A binder for this site on thioredoxin-dependent peroxiredoxin from Bacteroidota faces a mixed surface, where flexible methionines and aromatic rings lie among charged and polar side chains. It has to cover the greasy parts without stripping water from polar groups that it cannot pair. Every structure and binding outcome here is a computed prediction, and none comes from an assay.

Target sequence: MTLQEQLKQMRNATMERMPQSIIKVFTDSIDDIRKNKLKENALQVGDYVPNMNLQDNSGDSSLLSDLIEQKFLILNFYRGGWCPYCNMELREYERLREAFNELNADIVGISAEISKLANATTNKNALSFPVLTDVDAQLMKAIGIVFKLDEASKKEFENLGMDFTKIHGNNNFELPVPAVYIINKKMEVVFVHFEEDYMTRIEPTELLHILKNNLQTEKI

Starting minibinder, 91 residues: MLSPRELFYDIDFFYKIEAAFDEYFEILENGGKITEEILEEILEKAVEDFIDFLYKNHKNSKRVKKFKKKLSPEDIQLIKNLLKDFLFGVI

A model of the two together, with the target as the first chain:
């Protein structure tokens, strides 16, 4: 079963049981992200990612450039370990990690969740690649993939038992749109997948194909 | 022994425990709020229903037979974390 098929099953099960008023809040939020053209303002192929600090599970900081040991680094921007679609995606990248490494690509997971919760995400999904905290979403804001929650979304997250002040350690109420960036050693973007609908993802096997056939000729 | 994570990702179990979440969806349908206490109670019941489902419907499975020993507190917490994803499919 492909990742996209698994995500669709989760969505369909949810749409069958969840009240339509709650579904509408989150589908309206997706439409607002599209109307605000967040995708058009995010970094694109050929742009350079700023070299910012990311925090590991111990709370230690490293520059993003220090994580690029191979030809490519895959930046998996996820919303948090509370997101089932993110967890399914992270597990698929883990399943394919050796295949990505054979193509000279490392993987990192990046979110704004505090390091304790990033560690819980790592353990929940049995991840062997680094899962890092972008404190206050500074890197993700500079990339241009962050949006502010509207008031209706804040209310529904609260009613579902979510407390973003505890998850992020701040009062910003911001989330990334899920995105996959591939950068080279120059910190240059060589691939981007940006999807406003958080229930969908690019197939990681398709990303393997792109790396194998389209990006191996990149001169670094 | 098979880890709870390995057993949970057997596709046949993934979608067969929806009844364990009836209280969660009923609270939301009535406009209620899911507190941390309520969520914990729902997840504890869902773990019990998951284990009961395994023993009733898959008792002859080699994987389920190996899973018969008492689960550690860590194993139970992992199962809760995995079950929690079904509650958050709208977000």
């Amino acid at each position: 079963m492909t990742l996209q098929e698994q995500l669709k099953q989760m969505r369909n099960a949810t749409m069958e049981r969840m009240p339509q008023s709650i579904i509408k809040v989150f589908t309206d939020s997706i439409d607002d992200i599209r109307k605000n053209k967040l995708k058009e303002n995010a970094l694109q192929v050929g742009d350079y990612v700023p070299n910012m600090n990311l925090q590991d599970n111990s709370g230690d900081s490293s520059l993003l450039s220090d994580l690029i040991e191979q030809k490519f680094l895959i930046l998996n921007f996820y919303r948090g370990g509370w997101c089932p679609y993110c967890n399914m995606e992270l597990r698929e990248y883990e399943r394919l990690r050796e295949a990505f490494n054979e193509l000279n690509a490392d993987i990192v997971g990046i979110s704004a969740e505090i390091s304790k919760l990033a560690n819980a995400t790592t353990n929940k999904n049995a991840l062997s690649f680094p899962v890092l905290t972008d404190v206050d979403a500074q890197l993700m804001k500079a990339i241009g993939i962050v949006f502010k929650l509207d008031e209706a979304s804040k209310k529904e997250f609260e009613n579902l038992g979510m407390d973003f002040t505890k998850i992020h350690g701040n009062n910003n109420f911001e989330l990334p749109v899920p995105a996959v960036y591939i950068i080279n050693k120059k910190m240059e973007v060589v691939f981007v997948h940006f999807e406003e609908d958080y229930m969908t993802r690019i197939e990681p096997t398709e990303l393997l194909h792109i790396l194998k056939n389209n990006l191996q000729t990149e001169k670094i | 022994m098979l880890s709870p994570r390995e057993l949970f990702y057997d596709i046949d179990f993934f979608y067969k425990i929806e009844a364990a979440f009836d209280e969660y969806f009923e609270i939301l349908e009535n406009g209620g709020k899911i507190t941390e206490e309520i969520l914990e109670e729902i997840l504890e019941k869902a773990v019990e229903d998951f284990i009961d489902f395994l023993y009733k419907n898959h008792k002859n499975s080699k994987r389920v037979k190996k899973f018969k020993k008492k689960l550690s507190p860590e194993d139970i917490q992992l199962i809760k974390n995995l079950l929690k994803d079904f509650l958050f499919g709208v977000i």

Each mutant is made from the current lead, initially this starting design, and compared with it.

Q: Does V90H weaken the interaction between the binder and the target?

A: Yes, it is predicted to weaken it. Binder Val90, in the C-terminal loop, nestles among target Met18, Ile22, Ile23 and Phe26, while its backbone hydrogen-bonds to target Tyr198. With histidine, the binder cannot be placed reliably. A larger, polar ring probably suits this hydrophobic cluster poorly. Valine stays.

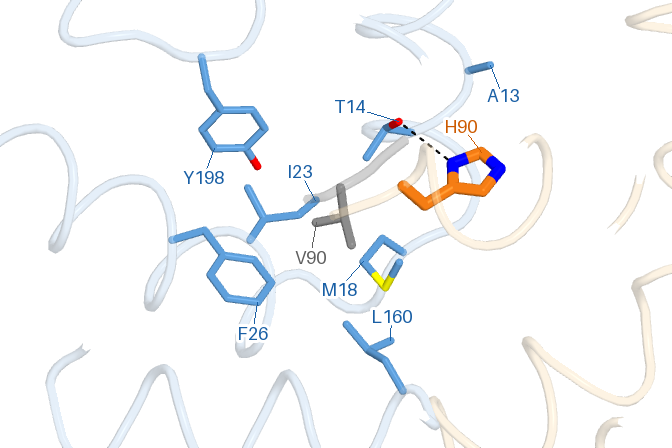
V90H is shown with the old side chain gray, the new one orange and target residues blue, including Met18, Ile23, Phe26 and Tyr198. Throughout, dashed lines are the polar contacts of just the one model drawn; the text goes by what most predictions agree on, which may be fewer bonds.

Q: Would R5E disrupt binding to the target?

A: No, it enhances predicted binding. Arg5, in the binder's first helix, hydrogen-bonds to the backbone of target Asn123 and Lys124 and touches Ala126. Glutamate instead forms a salt bridge with target Arg91. This charge pairing plausibly outweighs the lost contacts, though packing also shifts elsewhere. R5E is carried forward.

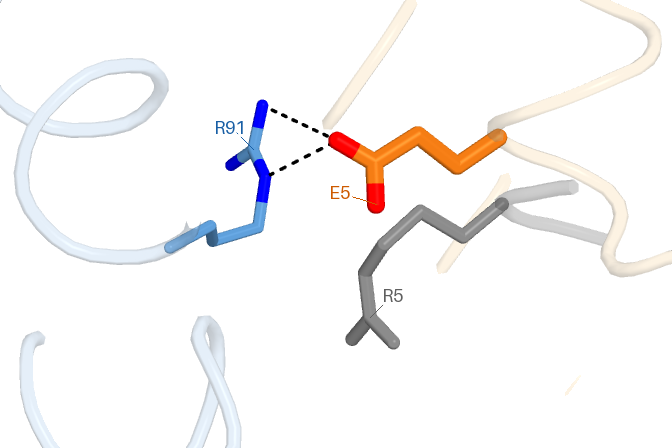
R5E is shown beside target Arg91, with the old binder laid onto the new pose.

Q: Is the interaction with the target likely to be reinforced by E18L?

A: No, it is predicted to be severely undermined. Binder Glu18, in the second helix, holds target Arg17 through a salt bridge, packing and a backbone hydrogen bond. The mutant has no trustworthy modelled position, so its contacts are unknown, but leucine cannot pair with a positive charge, which is the likely cost. Glutamate stays.

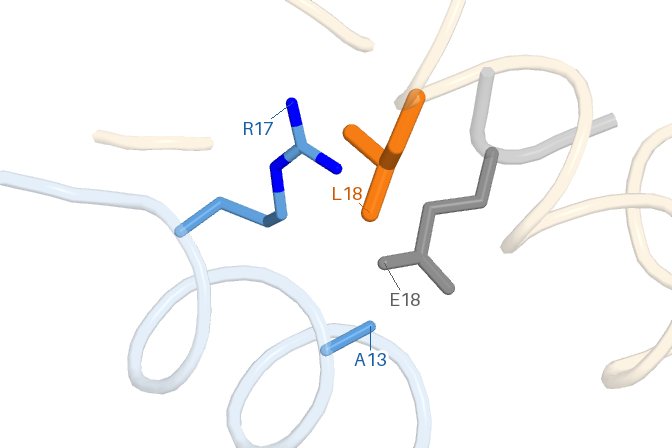
E18L is shown with target Ala13 and Arg17.

Q: If E29Y+F88Y is introduced, what happens to binding?

A: Predicted binding decreases. In the binder's second helix, Tyr29 keeps glutamate's contact with target Pro19 and adds a hydrogen bond to the backbone of target Arg17. In the fifth helix, Tyr88 rests on target Pro84 just as phenylalanine does. These contacts do not explain the decline, and neither substitution can be blamed alone. Both are dropped.

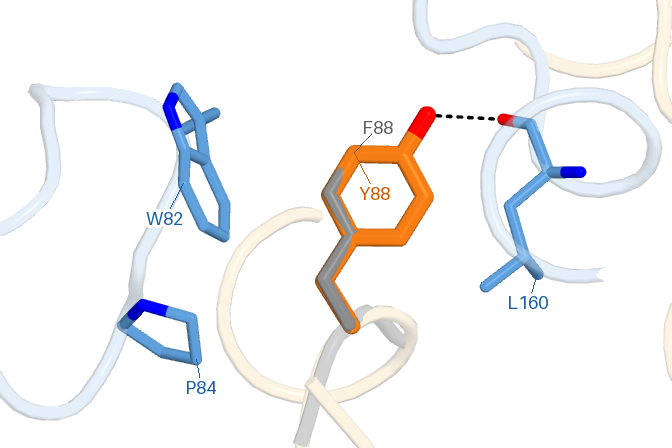
F88Y is shown with target Trp82, Pro84 and Leu160.

Q: Gain, loss or no change from L28V?

A: No appreciable change is predicted. Binder Leu28, in the second helix, touches target Met18, Pro19, Ile22 and Leu160, whereas the shorter valine reaches only Met18 and Pro19. A new contact between binder Phe88 and target Met162 may compensate, or the extra reach may matter little. The current lead keeps leucine.

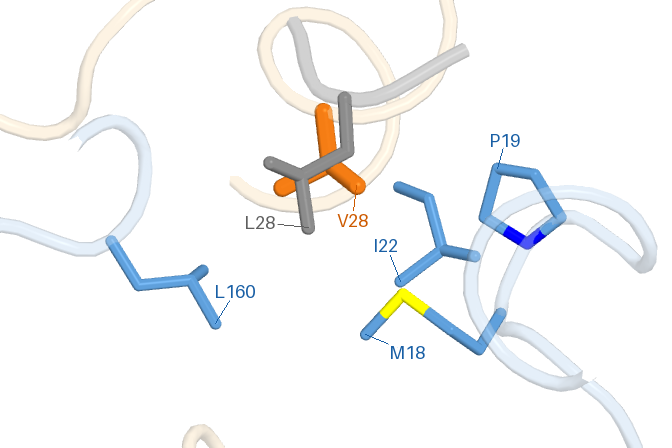
L28V is shown with target Met18, Pro19, Ile22 and Leu160.

Q: Is this binder improved by D12F?

A: It appears so, with a large gain in predicted binding. Binder Asp12, in the first helix, has no steady partner, while phenylalanine lies against target Gln9 and Ala13. The pose also adjusts: binder Phe8 meets target Met1 and Gln6, and binder Pro4 meets target Arg91, although binder Glu5 loses its salt bridge. Alanine's small side chain leaves room for a ring against the target helix, so added burial and the altered seating may both contribute. D12F joins R5E in the current lead.

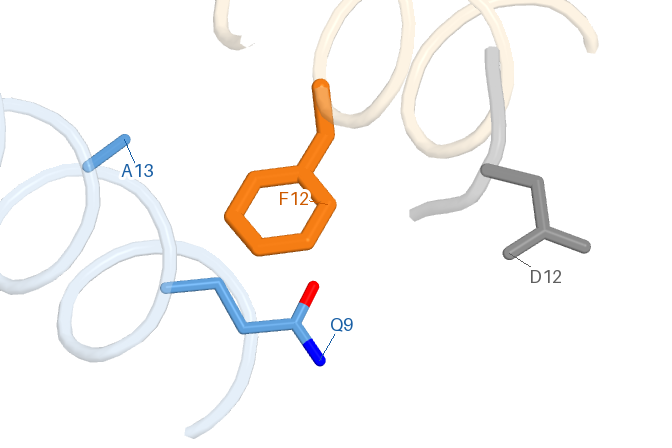
D12F is shown with target Gln9 and Ala13, with the old binder laid onto the new pose.

Q: Does Y9F weaken the interaction between the binder and the target?

A: No, the modelled interaction is essentially unaffected. Binder Tyr9, in the first helix, touches target Met1, and phenylalanine touches Met10 instead. Binder Glu5 regains its salt bridge as Pro4 and Phe8 lose contacts. The exchange looks even, suggesting that the hydroxyl contributes little here. Tyrosine stays.

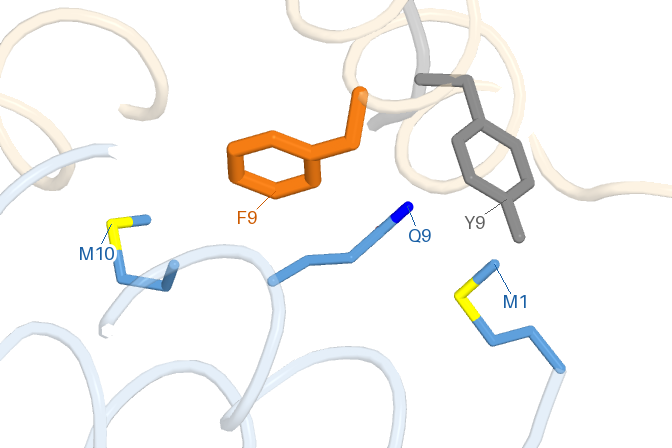
Y9F is shown with target Met1, Gln9 and Met10.

Q: Would I34V disrupt binding to the target?

A: Yes, predicted binding suffers. Ile34, in a binder loop, makes a backbone-to-backbone hydrogen bond with target Asn159 and leans on target Leu160. Valine preserves the bond but, one carbon smaller, loses the leucine contact. Binder Tyr24 picks up Leu160, apparently without making up the difference in hydrophobic packing. Isoleucine stays.

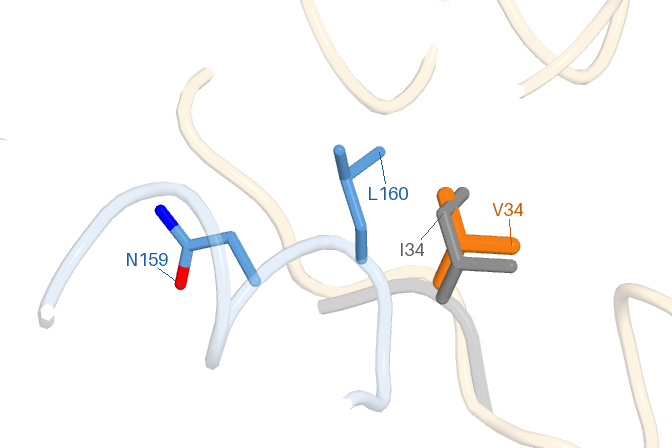
I34V is shown with target Asn159 and Leu160.

Q: Is the interaction with the target likely to be reinforced by D85E?

A: No, it is expected to be left as is. Binder Asp85, in the fifth helix, sits against target Pro84 and hydrogen-bonds to Asn87. The longer glutamate keeps both contacts and adds a salt bridge to target Arg91. Its greater flexibility, or the accompanying loss of contact between binder Ile34 and target Leu160, may cancel any benefit. Aspartate stays.

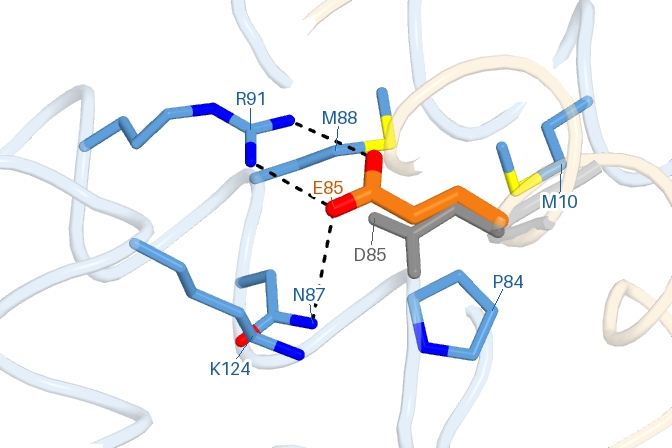
D85E is shown with target residues including Pro84, Asn87 and Arg91.

Q: If Y15W is introduced, what happens to binding?

A: Computed binding decreases. Binder Tyr15, in the first helix, lies against target Ala13 and Arg17, and its backbone hydrogen-bonds to that arginine. Tryptophan maintains no lasting contact with the target. The bulkier double ring probably cannot occupy the same space, so the current lead keeps tyrosine.

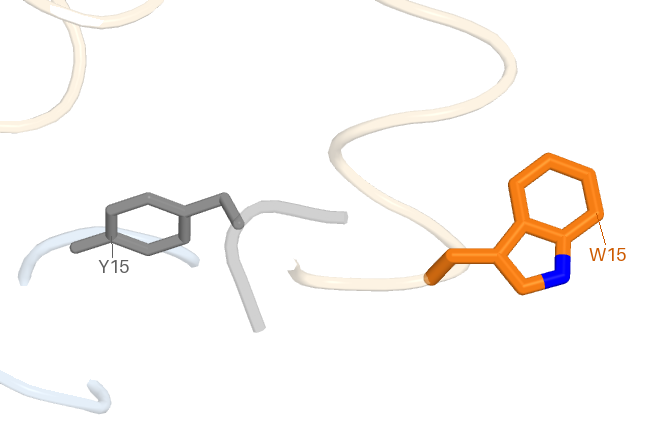
Y15W is shown with the old binder laid onto the new pose and no target residue close enough to draw.

Q: Gain, loss or no change from Y9V+F86V?

A: No real change is predicted. In the binder's first helix, Val9 only grazes target Met1, which tyrosine contacts more fully. In the fifth helix, Phe86 covers target Met10 and Ala13, while valine retains only Met10. New contacts may offset the smaller side chains, including binder Phe12 against target Met10 and a hydrogen bond from the backbone of binder Gly89 to target Thr14. Neither substitution is kept.

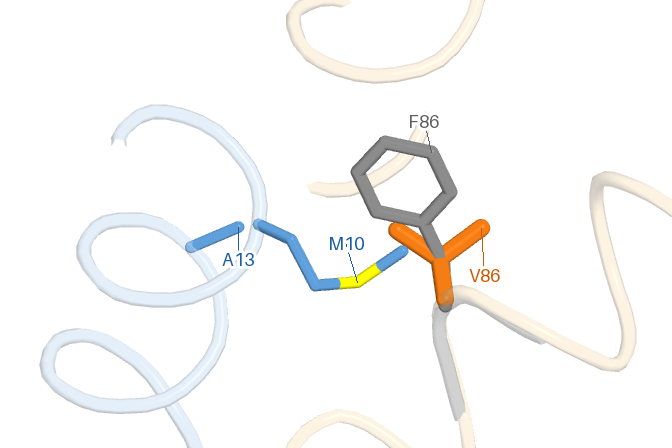
F86V is shown with target Met10 and Ala13.

Q: Is this binder improved by E18D?

A: It appears not; predicted binding stays about level. In the current lead, binder Glu18 makes a backbone hydrogen bond to target Arg17, while aspartate forms a salt bridge with it. Taken with the leucine result, this suggests that negative charge matters more than length at this second-helix position. Glutamate stays.

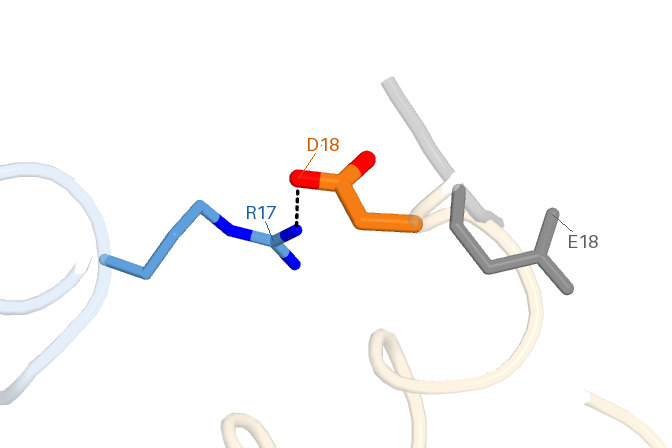
E18D is shown beside target Arg17.

Q: Does F25Y+F86Q weaken the interaction between the binder and the target?

A: No, the modelled interaction tightens. Binder Tyr25, in the second helix, keeps phenylalanine's contacts with target Arg17 and Met18. Binder Gln86, in the fifth, keeps target Met10 but gives up Ala13. Meanwhile binder Glu5 recovers its salt bridge to target Arg91, binder Phe13 meets target Gln9, and binder Pro4 and Phe8 lose contacts. The more polar side chains may suit partly exposed positions, but their effects cannot be separated. Both are carried forward.

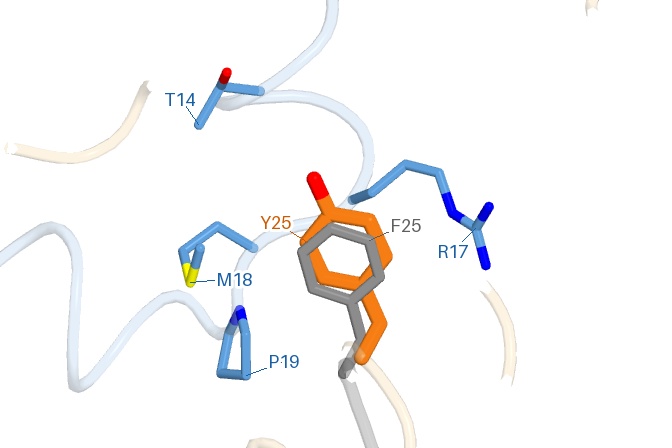
F25Y is shown with target Thr14, Arg17, Met18 and Pro19.

Q: Would Y9I disrupt binding to the target?

A: Yes, binding is predicted to weaken. Tyr9, in the binder's first helix, now rests on target Met10, whereas isoleucine contacts Met1. Losing a favorable ring-to-methionine contact may be the cost. Since valine is tolerated alongside F86V in an earlier lead, any preference for a ring seems to depend on its surroundings. Tyrosine stays.

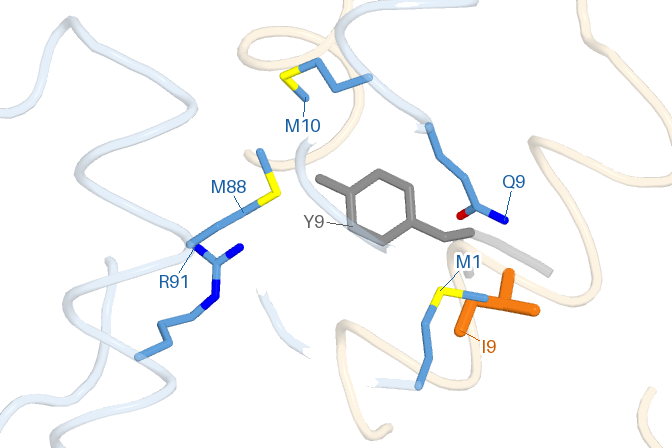
Y9I is shown with target residues including Met1, Met10 and Met88.

Q: Is the interaction with the target likely to be reinforced by E5D?

A: No, it is expected to be undermined. Binder Glu5, in the first helix, lies along target Arg91 and forms a salt bridge with it. Aspartate loses both interactions and merely brushes target Arg95, probably because it is one methylene too short. The bridge from binder Glu18 to target Arg17 also disappears, so the cost may be spread across the interface. Glutamate stays.

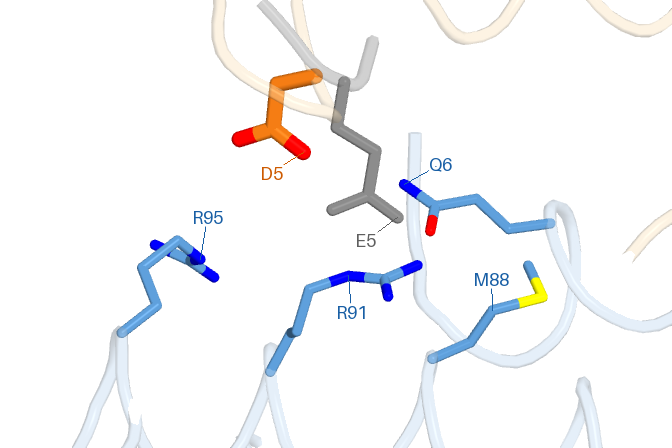
E5D is shown with target Gln6, Met88, Arg91 and Arg95.

The best design overall carries R5E+D12F+F25Y+F86Q. It is predicted to bind far better than the starting design, and its interface is modelled with confidence.

Final sequence: MLSPEELFYDIFFFYKIEAAFDEYYEILENGGKITEEILEEILEKAVEDFIDFLYKNHKNSKRVKKFKKKLSPEDIQLIKNLLKDQLFGVI

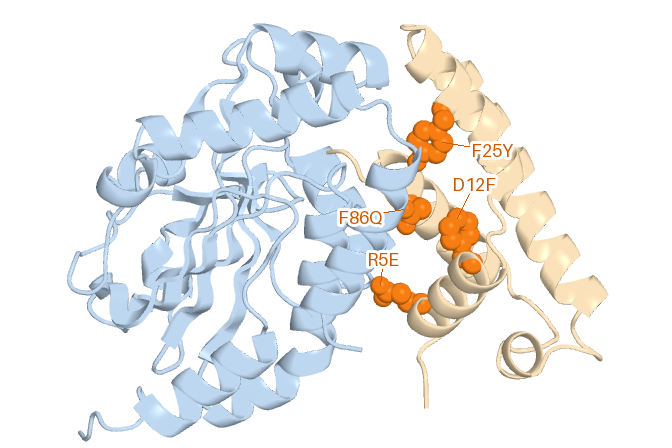
The whole final complex is shown with the target pale blue, the binder pale orange and the side chains that differ from the start as orange spheres.

The predictions favor a binder with a hydrophobic C-terminal tail. Its Val90 sits among target Met18, Ile22, Ile23 and Phe26, and its Ile91, never varied, meets target Phe26, Trp82, Phe157, Leu160 and Met162. Backbone hydrogen bonds hold both this tail and the loop at binder position 34, where isoleucine is favored for its reach to target Leu160.

They also favor acids facing the target's arginines: glutamate at binder position 5 for Arg91, and either acid at position 18 for Arg17. On the binder's first helix, tyrosine suits positions 9 and 15. Phenylalanine at position 12 brings the largest predicted gain, although it has no steady contact in the final model, where binder Phe13 covers target Gln9 and Ala13. Binder Tyr25 and Gln86 are supported as a pair, while position 28 tolerates valine and position 85 either acid.

The binder changes that the predictions advise against are histidine at 90, leucine at 18, tryptophan at 15, shortened side chains at 5 and 34, isoleucine at 9 in the final setting, and tyrosines at 29 and 88 together.